# Antibody Fv variants against ketosteroid isomerase

Target, ketosteroid isomerase from Sphingomonadaceae: MKSARELSLASLDAVKSRQRELWLSLFADDAIVEDPVGQSPFDPAGKGHRGHEAIGRFYDMVVAQNTTFEYRIREWYACGNEVASAATFVISNAHATNQQVDLIIIHKANDEGKLTSLRAFWTFPSAD

Starting Fv, numbered sequentially along each chain: VH: EVQLVQSGAEVKKPGASVKVSCKASGYTFTSVGIHWVRQAPGQGLEWIGYIKPKNGETTYRRKFQGRVTMTADTSTSTVYMELSSLRSEDTAVYYCARREAEPFTFAFHYWGQGTLVTVSS VL: DVQVTQSPSSLSASVGDRVTITCRSSQSINHPYAYFFNSWYLHKPGKAPQLLIYELSKRASGVPDRFSGSGSGTDFTLTISSLQPEDFATYYCQQGHDSQRTFGQGTKVEIK

The two are predicted to dock like this:
């Protein structure tokens, strides 16, 4: 069974290689993605993206925009079925070139080698 | 219903100050910031800055730093914008504006009616 | 600092014409997704500005469906599919960034 750490890296690598179906296959049927955690333009209600349909819509809205995506794990700790990672993302899209986002990501796995939770802690600029 | 009602037109001489008011109603005054935007004759819209009525925190566009002061009076639900050391190029219609209260909403859904400030000798 | 450039500065059109206005935010925005904070306003002399489009492509309440917004590459676009007599006005693009706003210089749409 893949560990939470192994699934975390597989998730980031699938995003980097833009493999939508591979990325979705890493998640359990009822998994939740919060990226970013809380209210945002990607999640106005702040309740997360639950299940493959909603997670797929998140991929299409956000991940599919990337022309390049790179990541670097600065530090990580694994406990049980969970891993917390301090990471830097480097993102390019139509409006940004090599913009960095520093964040904390928590991945949770189940006993079947699937992710049940992805929580990414980063923010959009305040509107006031 | 959300309303922003501004004070009346002002005529000032160069070097003076002007203080424009914006009275808010129809919502919780401290829940969202009030922004100020102006339009000089023949010019486009220009963002000046904003104030958070809850704590008085302000952010000003760099161009206006040192000349603009915004304050809020929660007892009257009123925001004030004071512009000092007036020049003829400060002649403009000044608007207060408010976004929706949802986080990360940058657009201004609500506007005051505007206050004409004329600076002439 | 974010700069916002509109094109054209003015145009002449007839009722029924399709009108397209573009807006470009500079790449000095320090956030990869800040383009979501793009919006469009209509402004007539003697009236307050009126919000048309926010969050790139959402129409504000009461705005007719002939108005649409989109983004592609470094450009954001306001389209009026069939110009009406009440649409002769100046149009402004706005970009939000870092708790601040920057307006484009405006596009005046005049009757031909």

All structures and changes in binding were computed predictions, not measurements.

## Trial 1: heavy-chain G33->E, Y50->F; light-chain Y35->H, R101->I

With these four edits, predicted affinity was much lower than for the starting design, which remained the current lead. Originally, heavy-chain Y50 lay against target D128, while light-chain Y35 and R101 hydrogen-bonded to target Q65 and the A127 backbone, respectively. The variant could not be placed reliably, but adding an acid and removing a base may have disfavored the target's acidic C-terminal tail.

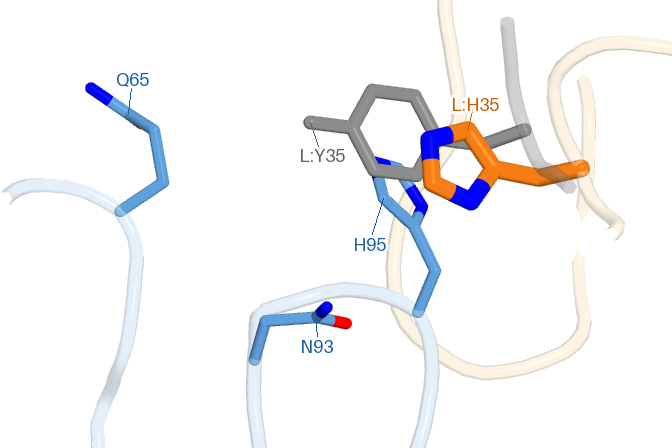
Light-chain Y35->H, with the old side chain gray, the new one orange, and target Q65, N93 and H95 blue. Each close-up shows one of several predicted models, with close polar atoms joined by dashes; the discussion ignores those that don't recur across predictions.

## Trial 2: heavy-chain G33->W, F104->L; light-chain Y33->L

These edits sharply decreased predicted affinity and were dropped. Heavy-chain F104 had covered target Q39, S40, P41, F124 and P125. Light-chain Y33 had occupied a hydrophobic patch formed by target F42, V62, I91, W122 and F124. No dependable pose emerged, so losing both rings and crowding by the new tryptophan remained only possible causes.

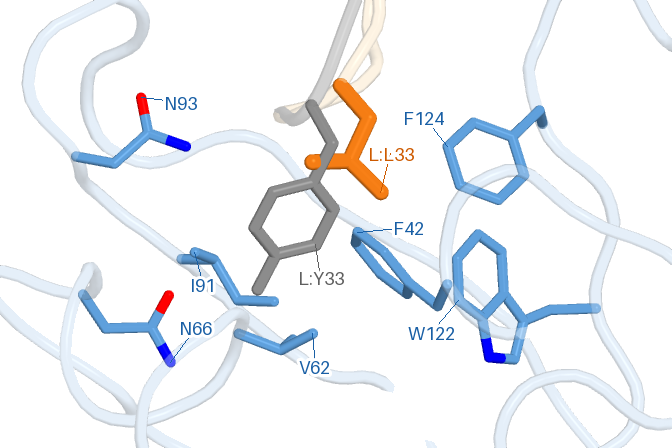
Light-chain Y33->L among target F42, V62, I91, W122 and F124.

## Trial 3: heavy-chain R99->P, F104->I; light-chain Y35->R, F36->S

Predicted affinity was far lower with this combination, and the current lead stood. Heavy-chain R99 had formed a salt bridge with target D128, which proline cannot make. Light-chain F36 had rested on target P41 and F42, nonpolar partners ill suited to serine. Either loss could have mattered, although the new contacts were uncertain.

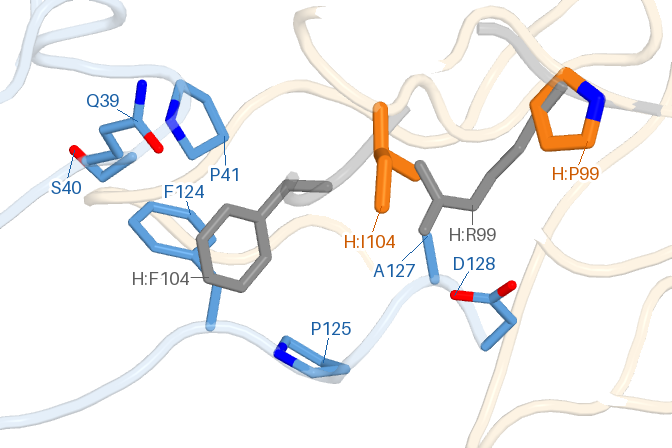
Heavy-chain F104->I and R99->P, with the variant laid onto the earlier pose, near target Q39, P41, F124, A127 and D128.

## Trial 4: heavy-chain G33->A; light-chain P32->Y, Y33->L, Y35->P

Together, these edits left predicted affinity essentially unchanged and were not kept. Light-chain Y32 preserved proline's contacts with target I91, N93, Q99 and V101. Light-chain L33 reached only target F124, and light-chain P35 kept target H95 but lost the bond to Q65. Heavy-chain A33 grazed target D128, whose salt bridge with heavy-chain R99 gave way to a backbone-directed hydrogen bond. A new bond from light-chain N30 to the target T97 backbone may have helped offset the losses.

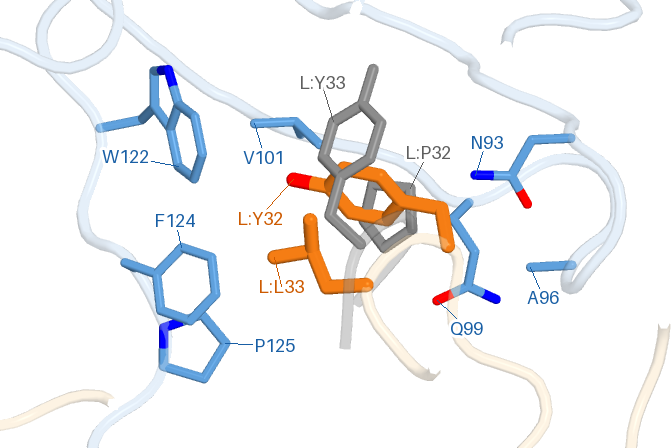
Light-chain P32->Y and Y33->L beside target N93, Q99, V101, W122 and F124.

## Trial 5: heavy-chain V32->T; light-chain Y33->Q

This pair lowered predicted affinity and was set aside. Heavy-chain V32 had no stable target contact, whereas light-chain Y33 had filled the hydrophobic patch and hydrogen-bonded to target N66. Polar glutamine probably suited that patch poorly, though the modelled complex was too uncertain to confirm this.

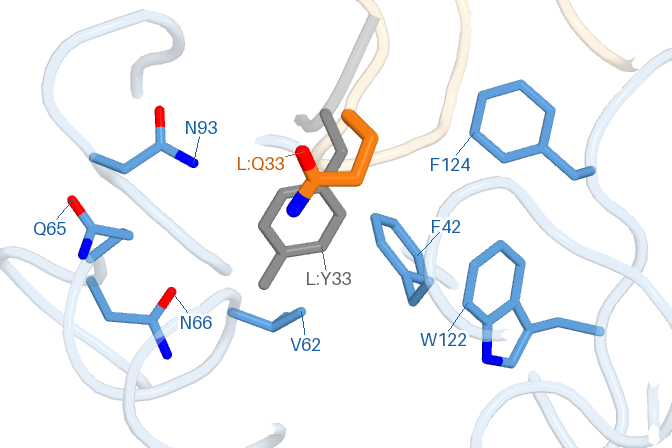
Light-chain Y33->Q with target F42, V62, N66, W122 and F124.

## Trial 6: heavy-chain R99->H; light-chain N30->S, Y33->N

A large decrease in predicted affinity followed these edits, so none was retained. Light-chain N30 had only brushed target Q99. The likelier causes, inferred without a trustworthy pose, were a small amide facing the hydrophobic patch and a shorter, mostly neutral histidine replacing the arginine paired with target D128.

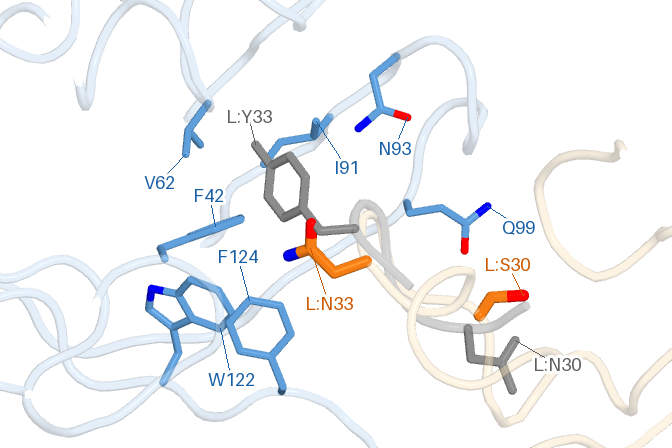
Light-chain Y33->N and N30->S near target F42, I91, Q99, W122 and F124.

## Trial 7: heavy-chain F104->Y, F106->Y; light-chain H31->F

With these edits, predicted affinity increased greatly, and the variant became the current lead. Heavy-chain Y106 added a hydrogen bond to the target S126 backbone, while heavy-chain Y104 stayed on target Q39, S40 and P41 but left F124 and P125. Light-chain F31 kept histidine's packing on target W122, F124 and P125, exchanging a bond to target T123 for one from its own backbone to target Q99. Heavy-chain H35 also gained a bond to target D128. A less polar ring against the aromatics and hydroxyls near the tail plausibly helped, but no edit was tested alone.

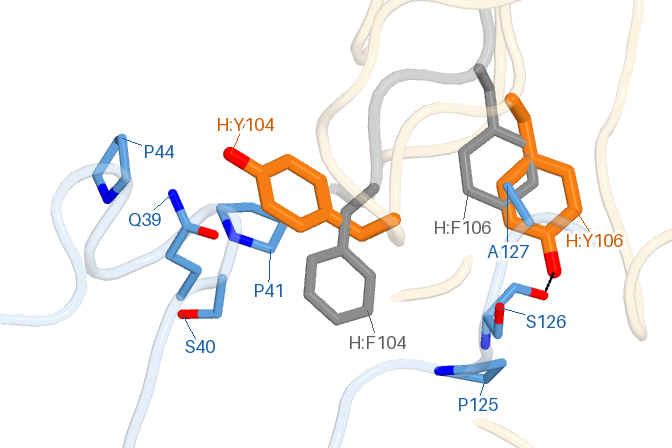
Heavy-chain F104->Y and F106->Y alongside target Q39, S40, P41, P125, S126 and A127.

## Trial 8: light-chain I29->S, S99->D

Predicted affinity was higher with this pair, and both edits were carried forward. Light-chain residue 29 only skimmed target Q99 before and after, and light-chain D99 lost serine's bond to the target S126 backbone. These local contacts did not explain the gain. Elsewhere, heavy-chain G33 and Y50 gained hydrogen bonds to target D128 as heavy-chain H35 released it, suggesting that the tail had resettled.

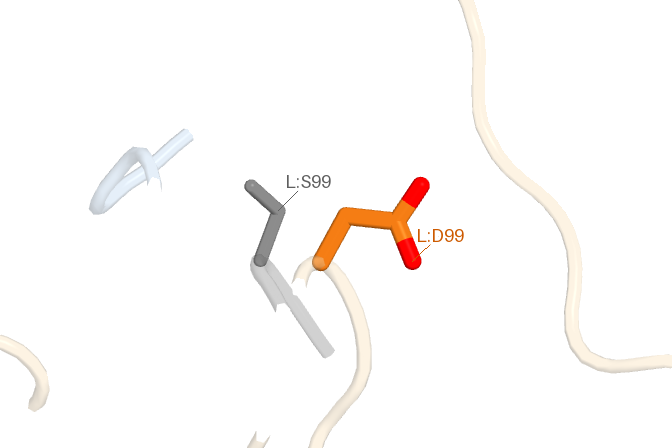
Light-chain S99->D, with the old binder laid onto the new pose and no target residue close enough to draw.

## Trial 9: heavy-chain G33->Y; light-chain F31->M, Y35->R

This set gave much lower predicted affinity than the current lead and was discarded. Light-chain M31 touched target Q99 but lost the ring's packing on target W122 and F124. Heavy-chain Y33 pressed against target D128, which lost its contacts with heavy-chain Y50 and K52. Light-chain R35 still met target H95, so lost aromatic packing and a displaced tail seemed the likelier causes.

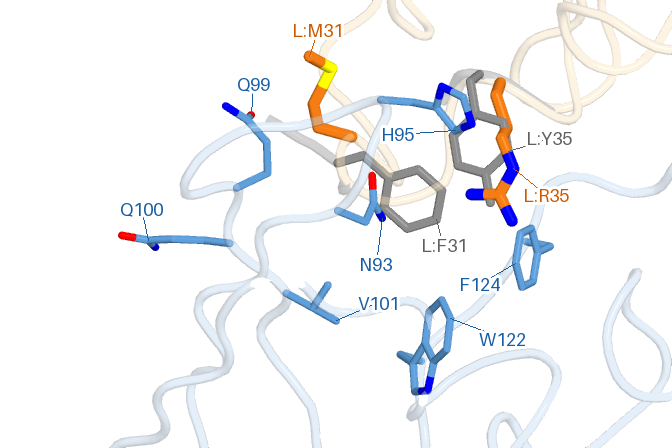
Light-chain F31->M and Y35->R with target H95, Q99, V101, W122 and F124.

## Trial 10: heavy-chain E57->K, P103->L; light-chain Y33->F, F36->L

These four edits increased predicted affinity and entered the current lead. Light-chain Y33 had by then contacted only target F42, W122 and F124. Phenylalanine also reached target V62 and I91, perhaps fitting the nonpolar patch better without a hydroxyl. Light-chain L36 preserved the contacts with target P41, F42 and F124. Heavy-chain L103 made glancing contact with target P44, and heavy-chain K57, like the glutamate before it, had no steady partner.

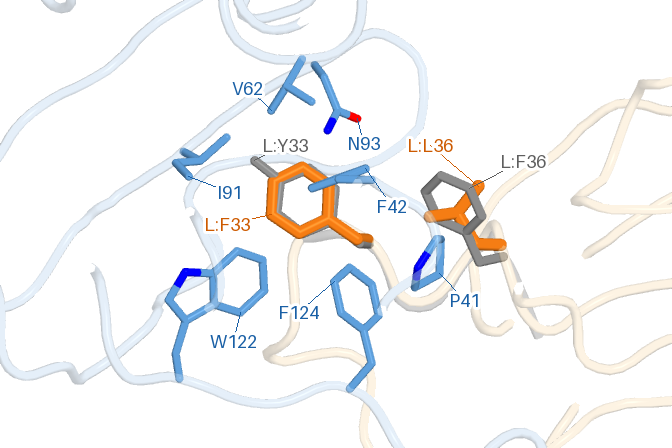
Light-chain Y33->F and F36->L among target P41, F42, V62, I91, W122 and F124.

## Trial 11: heavy-chain G33->Y; light-chain H97->M, R101->D

Predicted affinity decreased with these edits, leaving the current lead in place. Heavy-chain Y33 again met target D128 while heavy-chain Y50 and K52 lost it. Light-chain D101 gave up arginine's hydrogen bonds to the target S126 and A127 backbone, as expected of a short side chain lacking donors. Closer packing of light-chain M97 on target P125 apparently did not compensate.

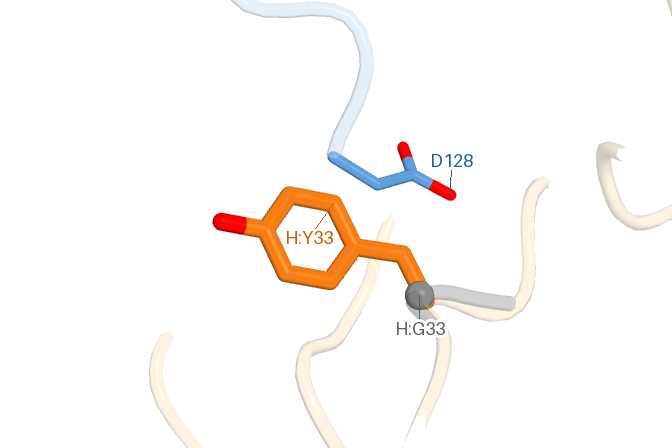
Heavy-chain G33->Y beside target D128.

## Trial 12: light-chain F33->L, Y35->F, L36->F

The variant carrying these edits had far lower predicted affinity and was not adopted. Light-chain F33 and L36 had shared target F42 and F124, and light-chain Y35 had leaned on target H95. Swapping the ring and the leucine may have spoiled their joint fit, but the binding geometry was unresolved.

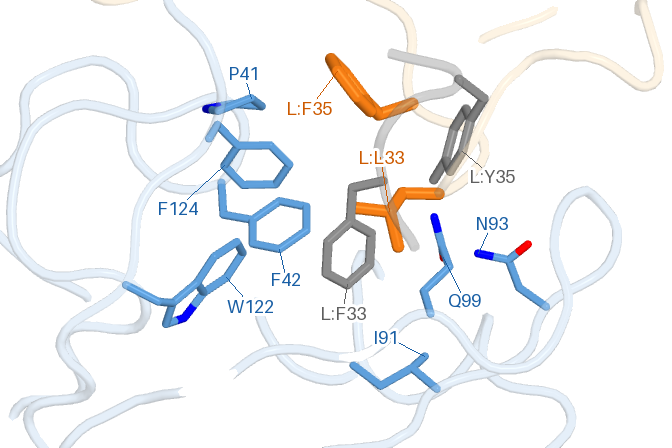
Light-chain F33->L and Y35->F near target P41, F42, I91, W122 and F124.

## Trial 13: light-chain N30->K, P32->Y, Y35->F

Predicted affinity decreased steeply after these edits, and the current lead was retained. Light-chain N30 had hydrogen-bonded to target Q99 and Q100, with light-chain P32 seated on target I91, Q99 and V101. Disruption along this strand was plausible, but the variant had no reliable pose, and tyrosine at light-chain position 32 had been tolerated in trial 4.

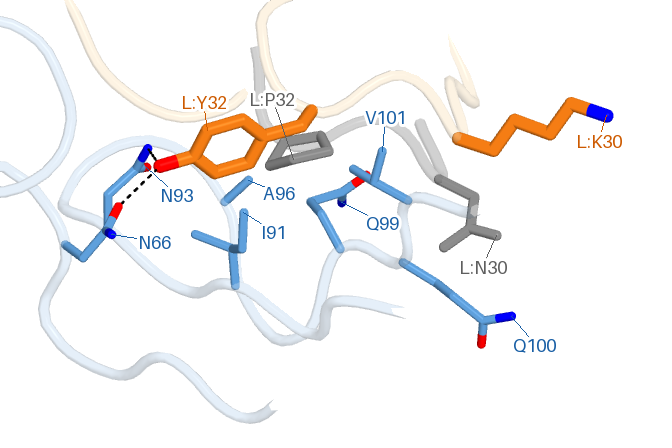
Light-chain P32->Y and N30->K beside target I91, N93, Q99, Q100 and V101.

## Trial 14: heavy-chain Y50->W; light-chain L36->F, D99->L, R101->L

This combination made predicted affinity much lower and was rejected. Heavy-chain W50 still lay against target D128 but lacked tyrosine's bond to its backbone. Light-chain L101 lost the bonds to target S126 and A127, light-chain F36 lost target F124, and light-chain L99 merely grazed the tail. Heavy-chain Y104 and Y106 also lost bonds to the tail backbone, suggesting that the polar network there had loosened.

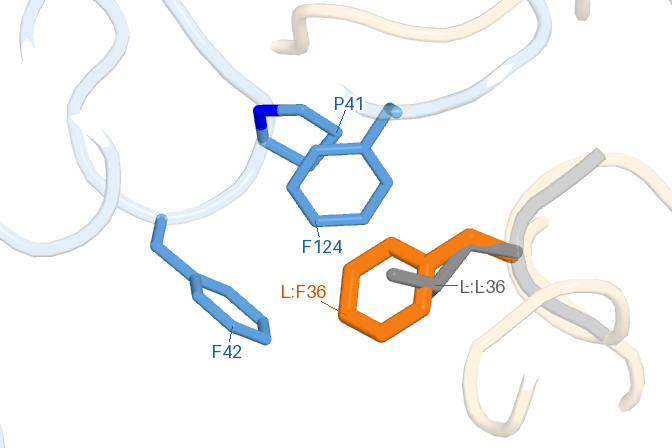
Light-chain L36->F with target P41, F42 and F124.

## Retained edits and what the predictions favored

The best design came from trial 10 and had much higher predicted affinity than the start. It carried heavy-chain E57->K, P103->L, F104->Y and F106->Y, with light-chain I29->S, H31->F, Y33->F, F36->L and S99->D.

Final Fv: VH: EVQLVQSGAEVKKPGASVKVSCKASGYTFTSVGIHWVRQAPGQGLEWIGYIKPKNGKTTYRRKFQGRVTMTADTSTSTVYMELSSLRSEDTAVYYCARREAELYTYAFHYWGQGTLVTVSS VL: DVQVTQSPSSLSASVGDRVTITCRSSQSSNFPFAYLFNSWYLHKPGKAPQLLIYELSKRASGVPDRFSGSGSGTDFTLTISSLQPEDFATYYCQQGHDDQRTFGQGTKVEIK

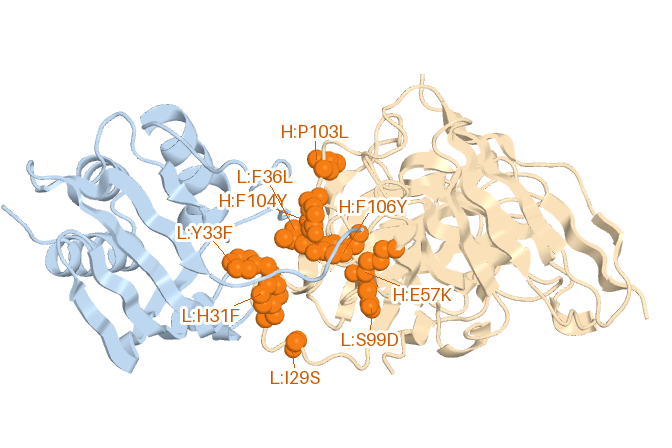
The final complex, with the target pale blue, the binder pale orange and side chains differing from the start as orange spheres.

Because edits always came in groups, preferences at single positions were inferences. On the hydrophobic surface around target F42, W122 and F124, the predictions favored nonpolar light-chain residues: phenylalanine at 31 and 33, supported by P32 and L36. Next to these, the backbone of light-chain residues 29 to 31 bonded to target Q99, and light-chain Y35 covered target H95.

Along the target's tail, P125 to D128, they favored hydrogen-bond donors and positive charge. Heavy-chain Y50, Y104 and Y106 and light-chain R101 held its backbone, while heavy-chain K52 and R99 formed salt bridges with target D128.

The predictions disfavored variants that replaced either arginine, put anything larger than alanine at heavy-chain position 33, removed the ring at light-chain position 31, or placed a polar amide at light-chain position 33.